# Mutations in a minibinder against a retrotransposon gag domain

The target is a retrotransposon gag domain-containing protein from Araneoidea.

Target sequence: MDSNLPTIPPFETGASPEEAWRHWRQDFEDYVEALRYGKEPEKTKTALFRHVCGDELQKQFRSFGLKPEGTLQQILDEFDNFFKDYQNEIYVSFKFLEMKQSREDKFSDYYSRLKSAVTEFNYGNLSDRVICDKIVQGLLDKPLQERLIRETARKAKALQVVVSYCKAAEHSKRTSPGNEW

Starting binder sequence: SVRAYAFQAAVSFYAQGQLSEDEAFELFFKVYMLARRAEAKGPDAPVDPDELRDVLEEFGLDLSDDEIEEIASQ

This is the structural model for those sequences.
């Protein structure tokens, strides 16, 4: 217990949690090596991990349900799996967020693709509110988007009302497409 | 599902212009952690509403009790 090394900072997630975990884990393993803790009992090494990893990982650790006599490697493996599972989940969500209305899309085509994606990506029970928010987030017509953001932030609207509004707004533009004289 | 739950929280606030894209991904992860802890307690265990409120407040998002309950009960 005679280390003059500064303790490592606790884990912090940032925007890339799996990458942050790999870097923090390496820093922690280097810290254990610098302390020469390789000879210490597993109980001592696991206590060190819990002491330095920070509140977020401590809470997550408790949810793993690992036995008290577990090894440091078992803890690290559980976190490796946790962050890998997350990385797979965020990949699907990123693909869904990138789905937006293009110049080639009627609104109905865009909406149909979103409905198909909810099933294909196995989102399950997305609420109508979330579906509305995604529709608005991907709209090509930015003035319409900004208006809908303001209106739905103040007062929730039924999904079919939002869909109808988008269709109506598009139809108005198509029937007056260059008649500006 | 855990993905749907985390997506609901992050996408709604991102779509409303209240979060940057990086903030939305960070919120997504923090809500994902809450959902994984709830799932570990059982398939029907709800997310802890007090923890959800604490996470959302970290991003400057101040929701009513009804709004928190709606999100947490997914």
């Amino acid at each position: 217990m005679d280390s003059n090394l500064p303790t490592i900072p606790p884990f912090e997630t940032g925007a890339s949690p799996e990458e942050a975990w790999r870097h923090w884990r390496q820093d922690f393993e280097d810290y254990v090596e610098a302390l020469r803790y390789g000879k210490e009992p597993e109980k001592t090494k696991t206590a060190l991990f819990r002491h330095v990893c920070g509140d977020e990982l401590q809470k997550q650790f408790r949810s793993f349900g690992l036995k008290p006599e577990g090894t440091l490697q078992q803890i690290l493996d559980e976190f490796d799996n946790f962050f890998k599972d997350y990385q797979n989940e965020i990949y699907v969500s990123f693909k869904f967020l990138e789905m937006k209305q293009s110049r080639e899309d009627k609104f109905s085509d865009y909406y149909s693709r979103l409905k198909s994606a909810v099933t294909e990506f196995n989102y399950g029970n997305l609420s109508d509110r979330v579906i509305c928010d995604k529709i608005v987030q991907g709209l090509l017509d930015k003035p319409l988007q900004e208006r809908l953001i303001r209106e739905t932030a103040r007062k929730a609207k039924a999904l079919q009302v939002v869909v109808s509004y988008c269709k109506a707004a598009e139809h108005s533009k198509r029937t007056s497409p260059g008649n500006e004289w | 599902s855990v993905r749907a739950y985390a997506f609901q929280a992050a996408v709604s606030f991102y779509a409303q212009g209240q979060l940057s894209e990086d903030e939305a991904f960070e919120l997504f992860f923090k809500v994902y952690m809450l959902a994984r802890r709830a799932e570990a307690k059982g398939p029907d265990a709800p997310v802890d509403p007090d923890e959800l409120r604490d996470v959302l407040e970290e991003f400057g998002l101040d929701l009513s009790d009804d709004e928190i309950e709606e999100i947490a009960s997914q």

All structures and binding outcomes are computed predictions about the interface, untested by experiment.

## 1. E21Q, D22E, F25I, R37E

In the starting binder, Glu21 lies near the like-charged target Glu98, Asp22 grazes Ala15, Phe25 contacts Ile90 and Phe94, and Arg37 lies along Lys59, Gln60 and Ser63. Predicted binding is reduced by these mutations. Binder Ile25 keeps only Phe94, Glu37 keeps only Lys59, and Arg36 loses its salt bridge to target Asp85, which together probably outweighs any relief of repulsion. The starting design remains the parent sequence until a variant improves on it.

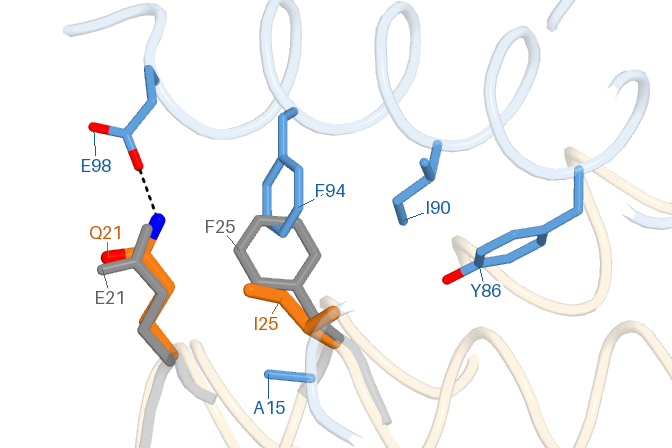
F25I and E21Q near target Ile90, Phe94 and Glu98, with old side chains gray, new ones orange and target residues blue. The close-ups each come from a single predicted structure, whose polar contacts are dashed; some don't hold up in repeat predictions, and the text doesn't count them.

## 2. V11I, S12D, E21D, F29Y

Binder Val11 touches target Leu97, Ser12 hydrogen-bonds to Asp133, Glu21 neighbors Glu98, and Phe29 nestles among Thr13, Pro17, Phe82, Phe83 and Tyr86. The variant is predicted to be severely damaging and yields no reliable binding geometry. Repulsion between the new Asp12 and target Asp133, or a buried tyrosine hydroxyl, could contribute.

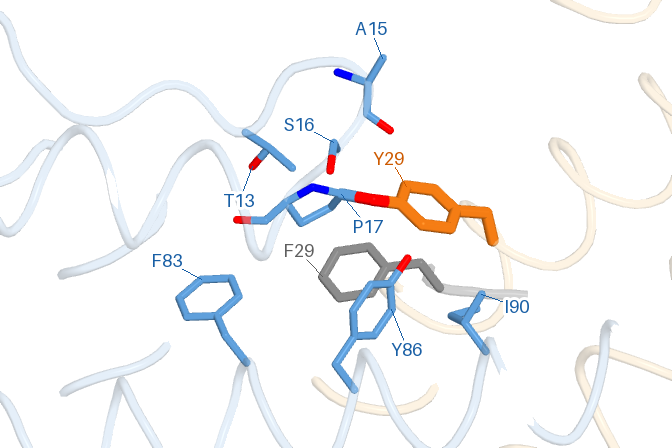
F29Y among target Thr13, Pro17, Phe83 and Tyr86.

## 3. M33F

Met33, on the binder's second helix, rests against target Glu56, Gln60 and Phe82. Phenylalanine here is predicted to destabilize the complex greatly. The ring retains Glu56 and Phe82 but loses Gln60. That modest change hardly explains so large an effect, although the site may need a flexible side chain.

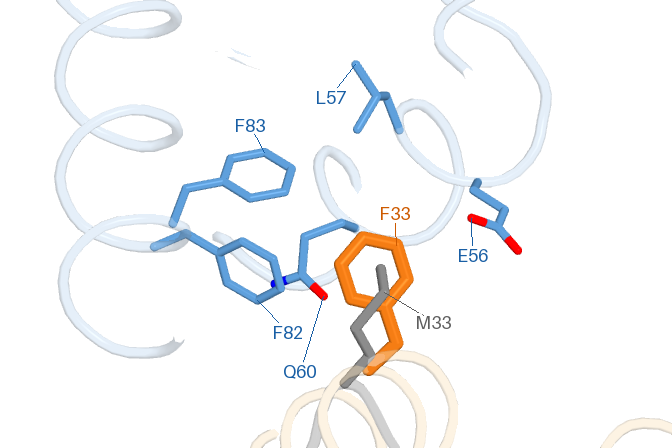
M33F beside target Glu56, Gln60 and Phe82.

## 4. Y32P

Binder Tyr32 lies against target Phe82, Tyr86 and Glu89. With proline, predicted binding is sharply reduced, and the binder cannot be placed with confidence. Proline removes the aromatic surface and, lacking a backbone amide hydrogen, probably disrupts the second helix.

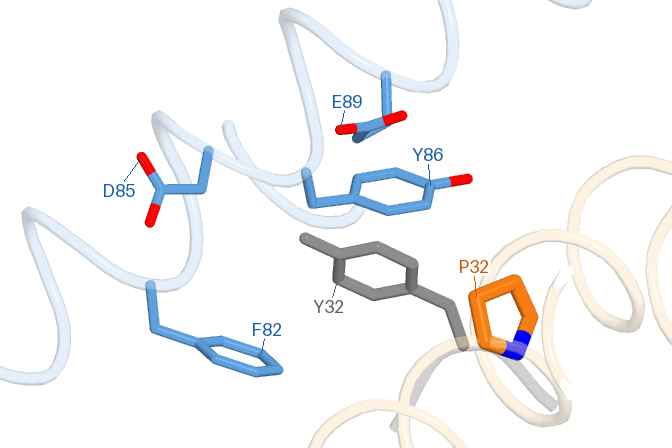
Y32P, overlaid on the parent pose, near target Phe82, Tyr86 and Glu89.

## 5. R3A, F7L, K30R, M33L

On the binder's first helix, Arg3 forms a salt bridge with target Glu89, and Phe7 contacts Phe96, Leu97, Tyr123 and Val130. On the second, Lys30 pairs with target Glu56, which Met33 also touches. The combination is predicted to be very harmful. No dependable pose emerges, so lost packing and charge pairing are only a plausible cause.

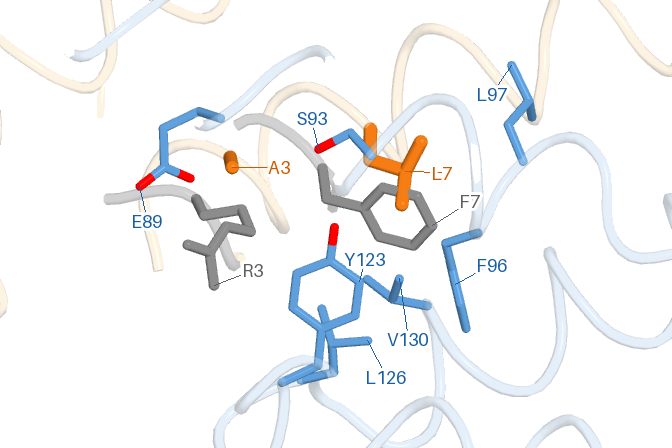
F7L and R3A near target Glu89, Phe96, Leu97 and Tyr123.

## 6. A4G, Q8L, Y32E, E51L

Binder Ala4 touches target Tyr123, Gln8 meets Leu126 and Val130, Tyr32 covers Phe82, Tyr86 and Glu89, and Glu51 skims Lys59. Predicted binding is greatly reduced, leaving the binder's placement uncertain. Glycine may loosen the first helix, and Glu32 would trade an aromatic ring for a negative charge beside target Glu89.

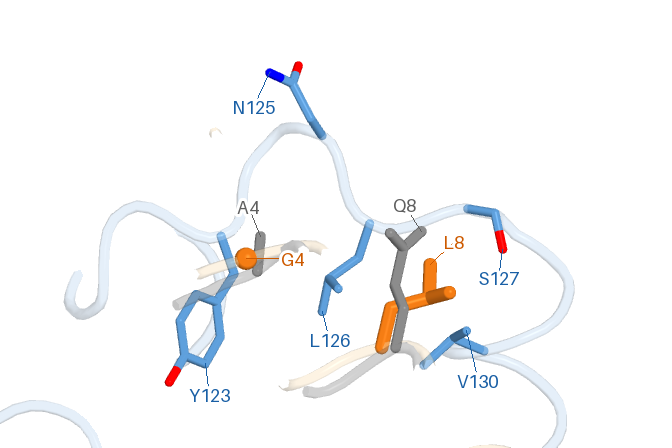
Q8L and A4G near target Tyr123, Leu126 and Val130.

## 7. Q8D, F28Y, F29W, R37S

Binder Gln8 contacts target Leu126 and Val130, Phe28 contacts Tyr86, Ile90 and Ser93, Phe29 occupies the pocket around Phe83, and Arg37 spans Lys59, Gln60 and Ser63. These mutations are predicted to destabilize the complex strongly. Tyr28 and Trp29 gain hydrogen bonds to target Glu89 and Glu56, respectively, but Asp8 loses Leu126 and Ser37 scarcely reaches the target. The new bonds apparently fail to offset lost packing or a crowded pocket.

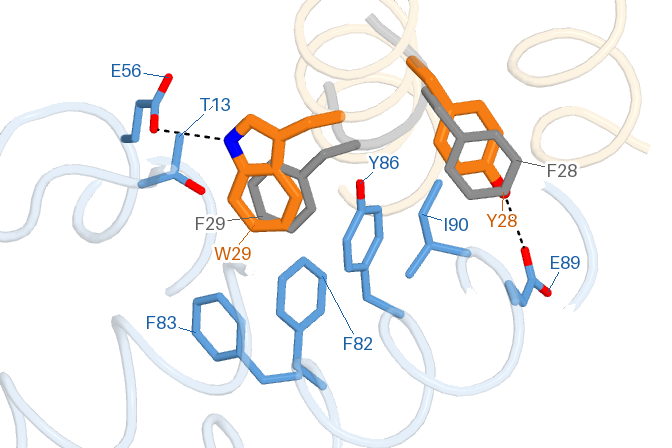
F29W and F28Y among target Glu56, Phe83, Tyr86 and Glu89.

## 8. E21A, E26D, F28Y, Q74M

Binder Glu21 sits near target Glu98, Glu26 brushes Thr13 and Gly14, Phe28 meets Tyr86, Ile90 and Ser93, and Gln74 has no lasting partner. The variant is predicted to be harmless, but offers no gain and is not retained. Tyr28 hydrogen-bonds to target Glu89 and Tyr123, while the other new residues make little contact. The bonds may merely repay the cost of taking a hydroxyl out of water.

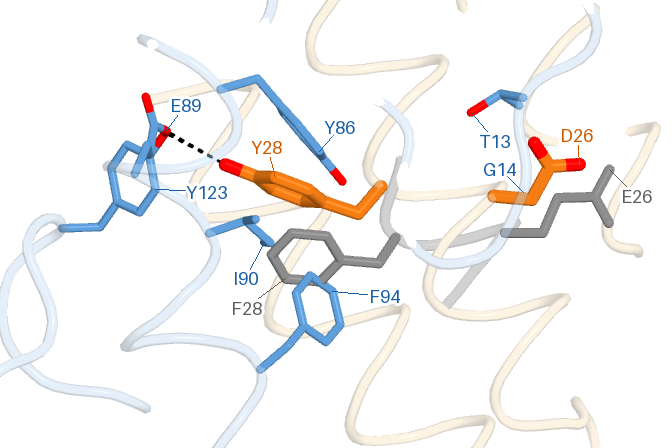
F28Y and E26D near target Thr13, Glu89 and Tyr123.

## 9. Y14M

Tyr14, on the binder's first helix, contacts only target Gln137. Methionine is predicted to be helpful. It reaches target Leu97 as well as Gln137, suggesting that a flexible nonpolar chain fits better. Elsewhere, binder Phe7 gains target Phe121, Val11 gains Val130 and Glu21 forms a salt bridge with Lys100, although Phe25 loses Ile90. Y14M joins the parent sequence.

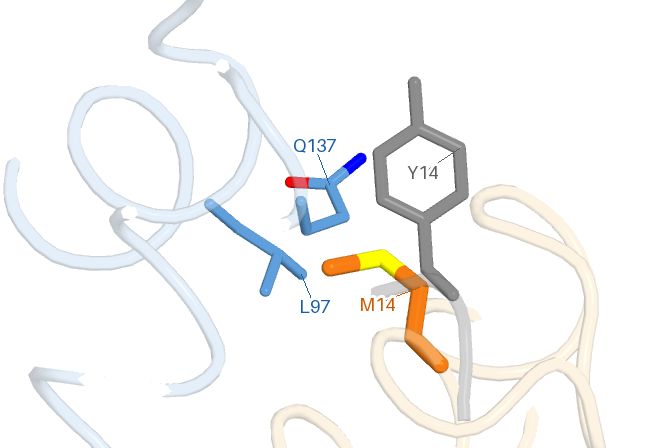
Y14M beside target Leu97 and Gln137.

## 10. E21A

Binder Glu21 now pairs with target Lys100 while remaining near Glu98. Shortening it to alanine is predicted to be harmful. Ala21 makes no persistent contact, so the salt bridge seems to be worth more than the repulsion costs. This mutation may have been tolerated in variant 8 because that parent had no such bridge to lose.

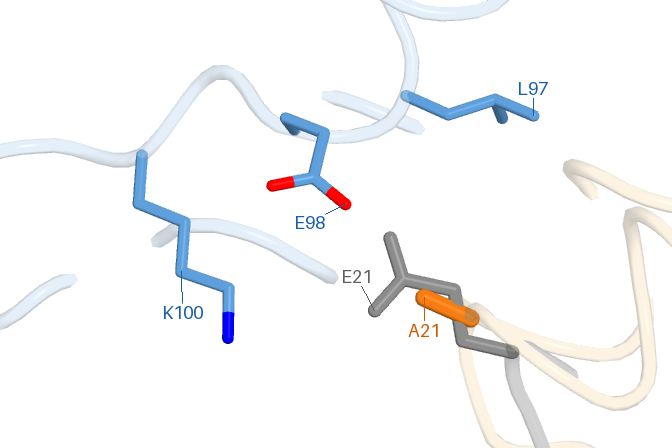
E21A near target Glu98 and Lys100.

## 11. M14W, A15H, D22V, R37Q

Binder Met14 contacts target Leu97 and Gln137, and its neighbor Ala15 meets Asp133 and Gln137. Asp22 touches the target's own Ala15, and Arg37 lies along target Lys59, Gln60 and Ser63. Together the mutations are predicted to be highly damaging, with no trustworthy model of the complex. Adjacent bulky rings may crowd target Gln137, though no single cause is isolated.

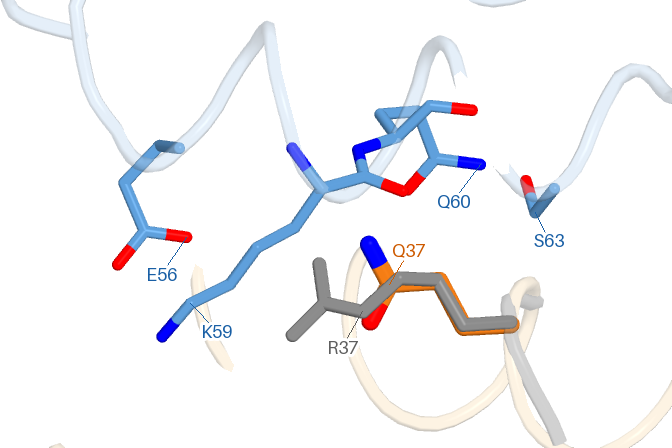
R37Q, overlaid on the parent pose, near target Lys59, Gln60 and Ser63.

## 12. R3S

Binder Arg3 pairs with target Glu89 and leans on Tyr123. Predicted binding is reduced with serine. Ser3 only grazes Glu89, and binder Phe7 and Gln8 both lose target Leu126. Serine may be too small to keep this end of the helix seated.

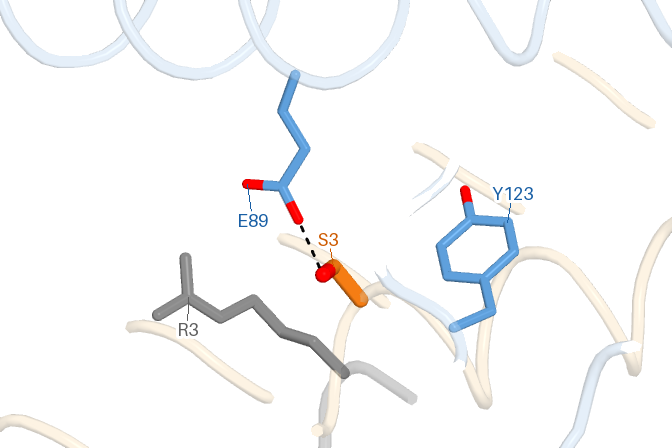
R3S beside target Glu89 and Tyr123.

## 13. M14S, E21M, F25I, E26S

Binder Met14 touches target Leu97 and Gln137, Glu21 pairs with Lys100, Phe25 covers Ala15, Phe94, Leu97 and Glu98, and Glu26 meets Thr13 and Gly14. The variant is predicted to destabilize the complex. Met21 exchanges the salt bridge for contact with target Phe94 and Leu97, Ile25 keeps only Phe94, and both serines make marginal contact. The cumulative loss probably explains the result.

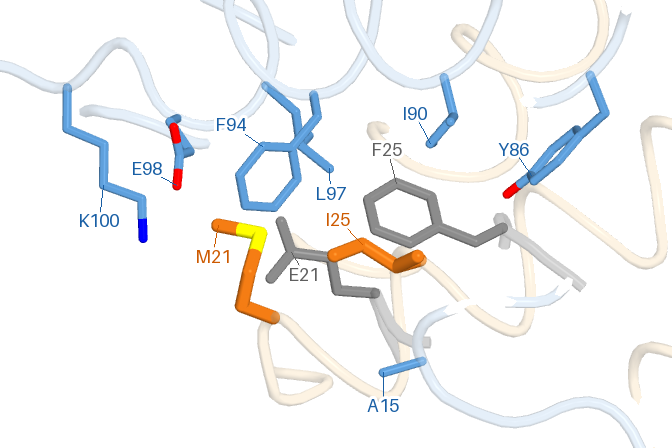
F25I and E21M near target Phe94, Leu97 and Lys100.

## 14. R3Q

Glutamine replaces binder Arg3, the partner of target Glu89 and Tyr123. Predicted binding is essentially unchanged, and the parent sequence is kept. Gln3 loses the salt bridge but still rests on Tyr123. Comparison with serine suggests that side-chain bulk matters more here than charge.

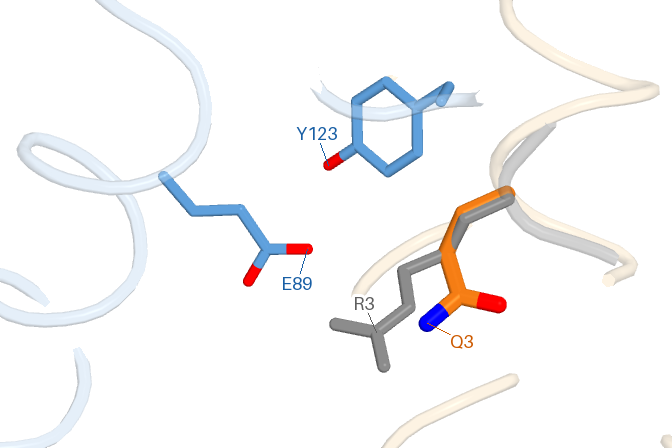
R3Q beside target Glu89 and Tyr123.

## 15. R3V, S12R, F25K, F28L

Binder Arg3 engages target Glu89 and Tyr123, Ser12 brushes Asp133, Phe25 covers Ala15, Phe94, Leu97 and Glu98, and Phe28 meets Tyr86, Ile90 and Tyr123. This set is predicted to be advantageous. Arg12 forms a salt bridge with target Asp133, despite nearby Arg129, and Lys25 forms one with Glu98 while still lying against Ala15 and Phe94. Val3 and Leu28 touch the target only lightly. The new charge pairs plausibly drive the gain, but neither is tested alone. All four mutations enter the parent sequence.

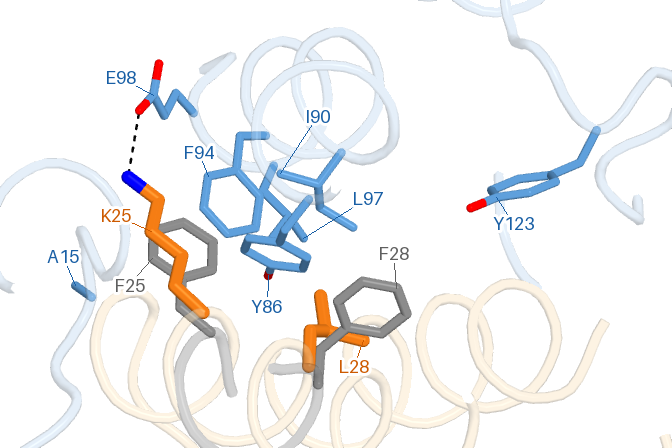
F25K and F28L near target Tyr86, Phe94 and Glu98.

## 16. F7L

Binder Phe7 sits among target Ser93, Phe96, Leu97, Phe121 and Leu126. Leucine is predicted to be damaging. It contacts only target Leu97 and Tyr123, and binder Met14 loses Leu97. The smaller side chain probably underfills this largely hydrophobic pocket.

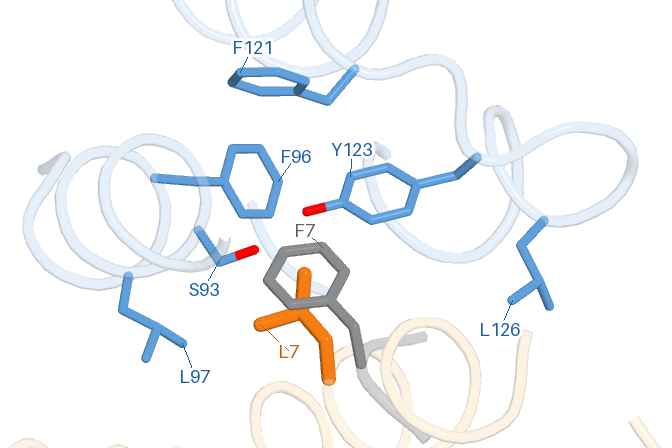
F7L among target Phe96, Leu97, Phe121 and Tyr123.

## 17. A4S, F7I, R12S, A15V

Binder Ala4 touches target Tyr123, Phe7 fills the pocket around Phe96, and Arg12 and Ala15 both engage Asp133. Predicted binding is reduced. Ser4 adds a hydrogen bond to the backbone of target Tyr123, and Val15 gains Gln137 and Ile149. However, Ile7 loses target Leu97 and Leu126, and Ser12 replaces the salt bridge with a hydrogen bond. These losses seem to dominate.

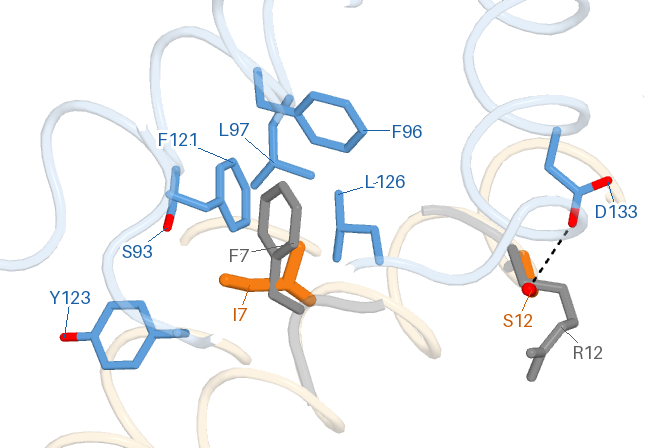
F7I and R12S near target Phe96, Leu97, Leu126 and Asp133.

## Final design and target preferences

The best design is variant 15, carrying R3V, S12R, Y14M, F25K and F28L. Its interface is modelled with confidence, and predicted binding is greatly improved over the start.

Final binder sequence: SVVAYAFQAAVRFMAQGQLSEDEAKELLFKVYMLARRAEAKGPDAPVDPDELRDVLEEFGLDLSDDEIEEIASQ

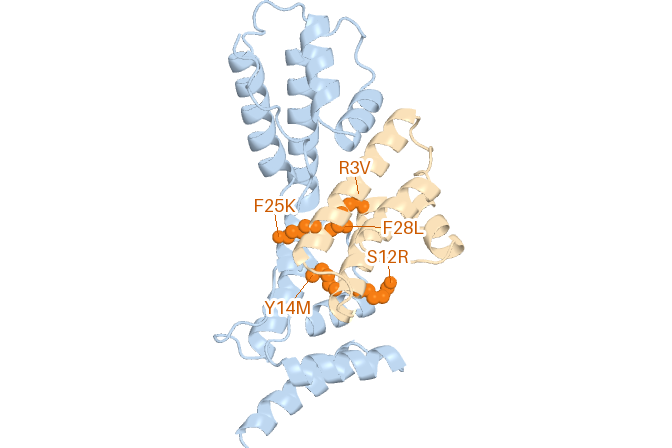
The final complex, with the target pale blue, the binder pale orange and mutated side chains as orange spheres.

On the binder's first helix, the predictions favor phenylalanine at position 7, in the pocket around target Phe96, and methionine at 14, against Leu97 and Gln137. On the second, they favor flexible Met33 beside target Phe82. Binder Phe29 and Tyr32 supply aromatic packing around target Phe82 and Tyr86, and the long Arg37 reaches Lys59, Gln60 and Ser63, although evidence for these three comes only from combined mutations or proline.

Around this core, the predictions favor complementary charges: binder Glu21 opposite target Lys100 and, less directly supported, Arg12 opposite Asp133 and Lys25 opposite Glu98. Binder position 3 need not be charged, nor position 28 aromatic. The models argue against smaller aliphatic residues at 7, a phenyl ring at 33, proline at 32, serine at 3 and removal of the Glu21 salt bridge, and added hydrogen bonds do not appear to make up for lost packing.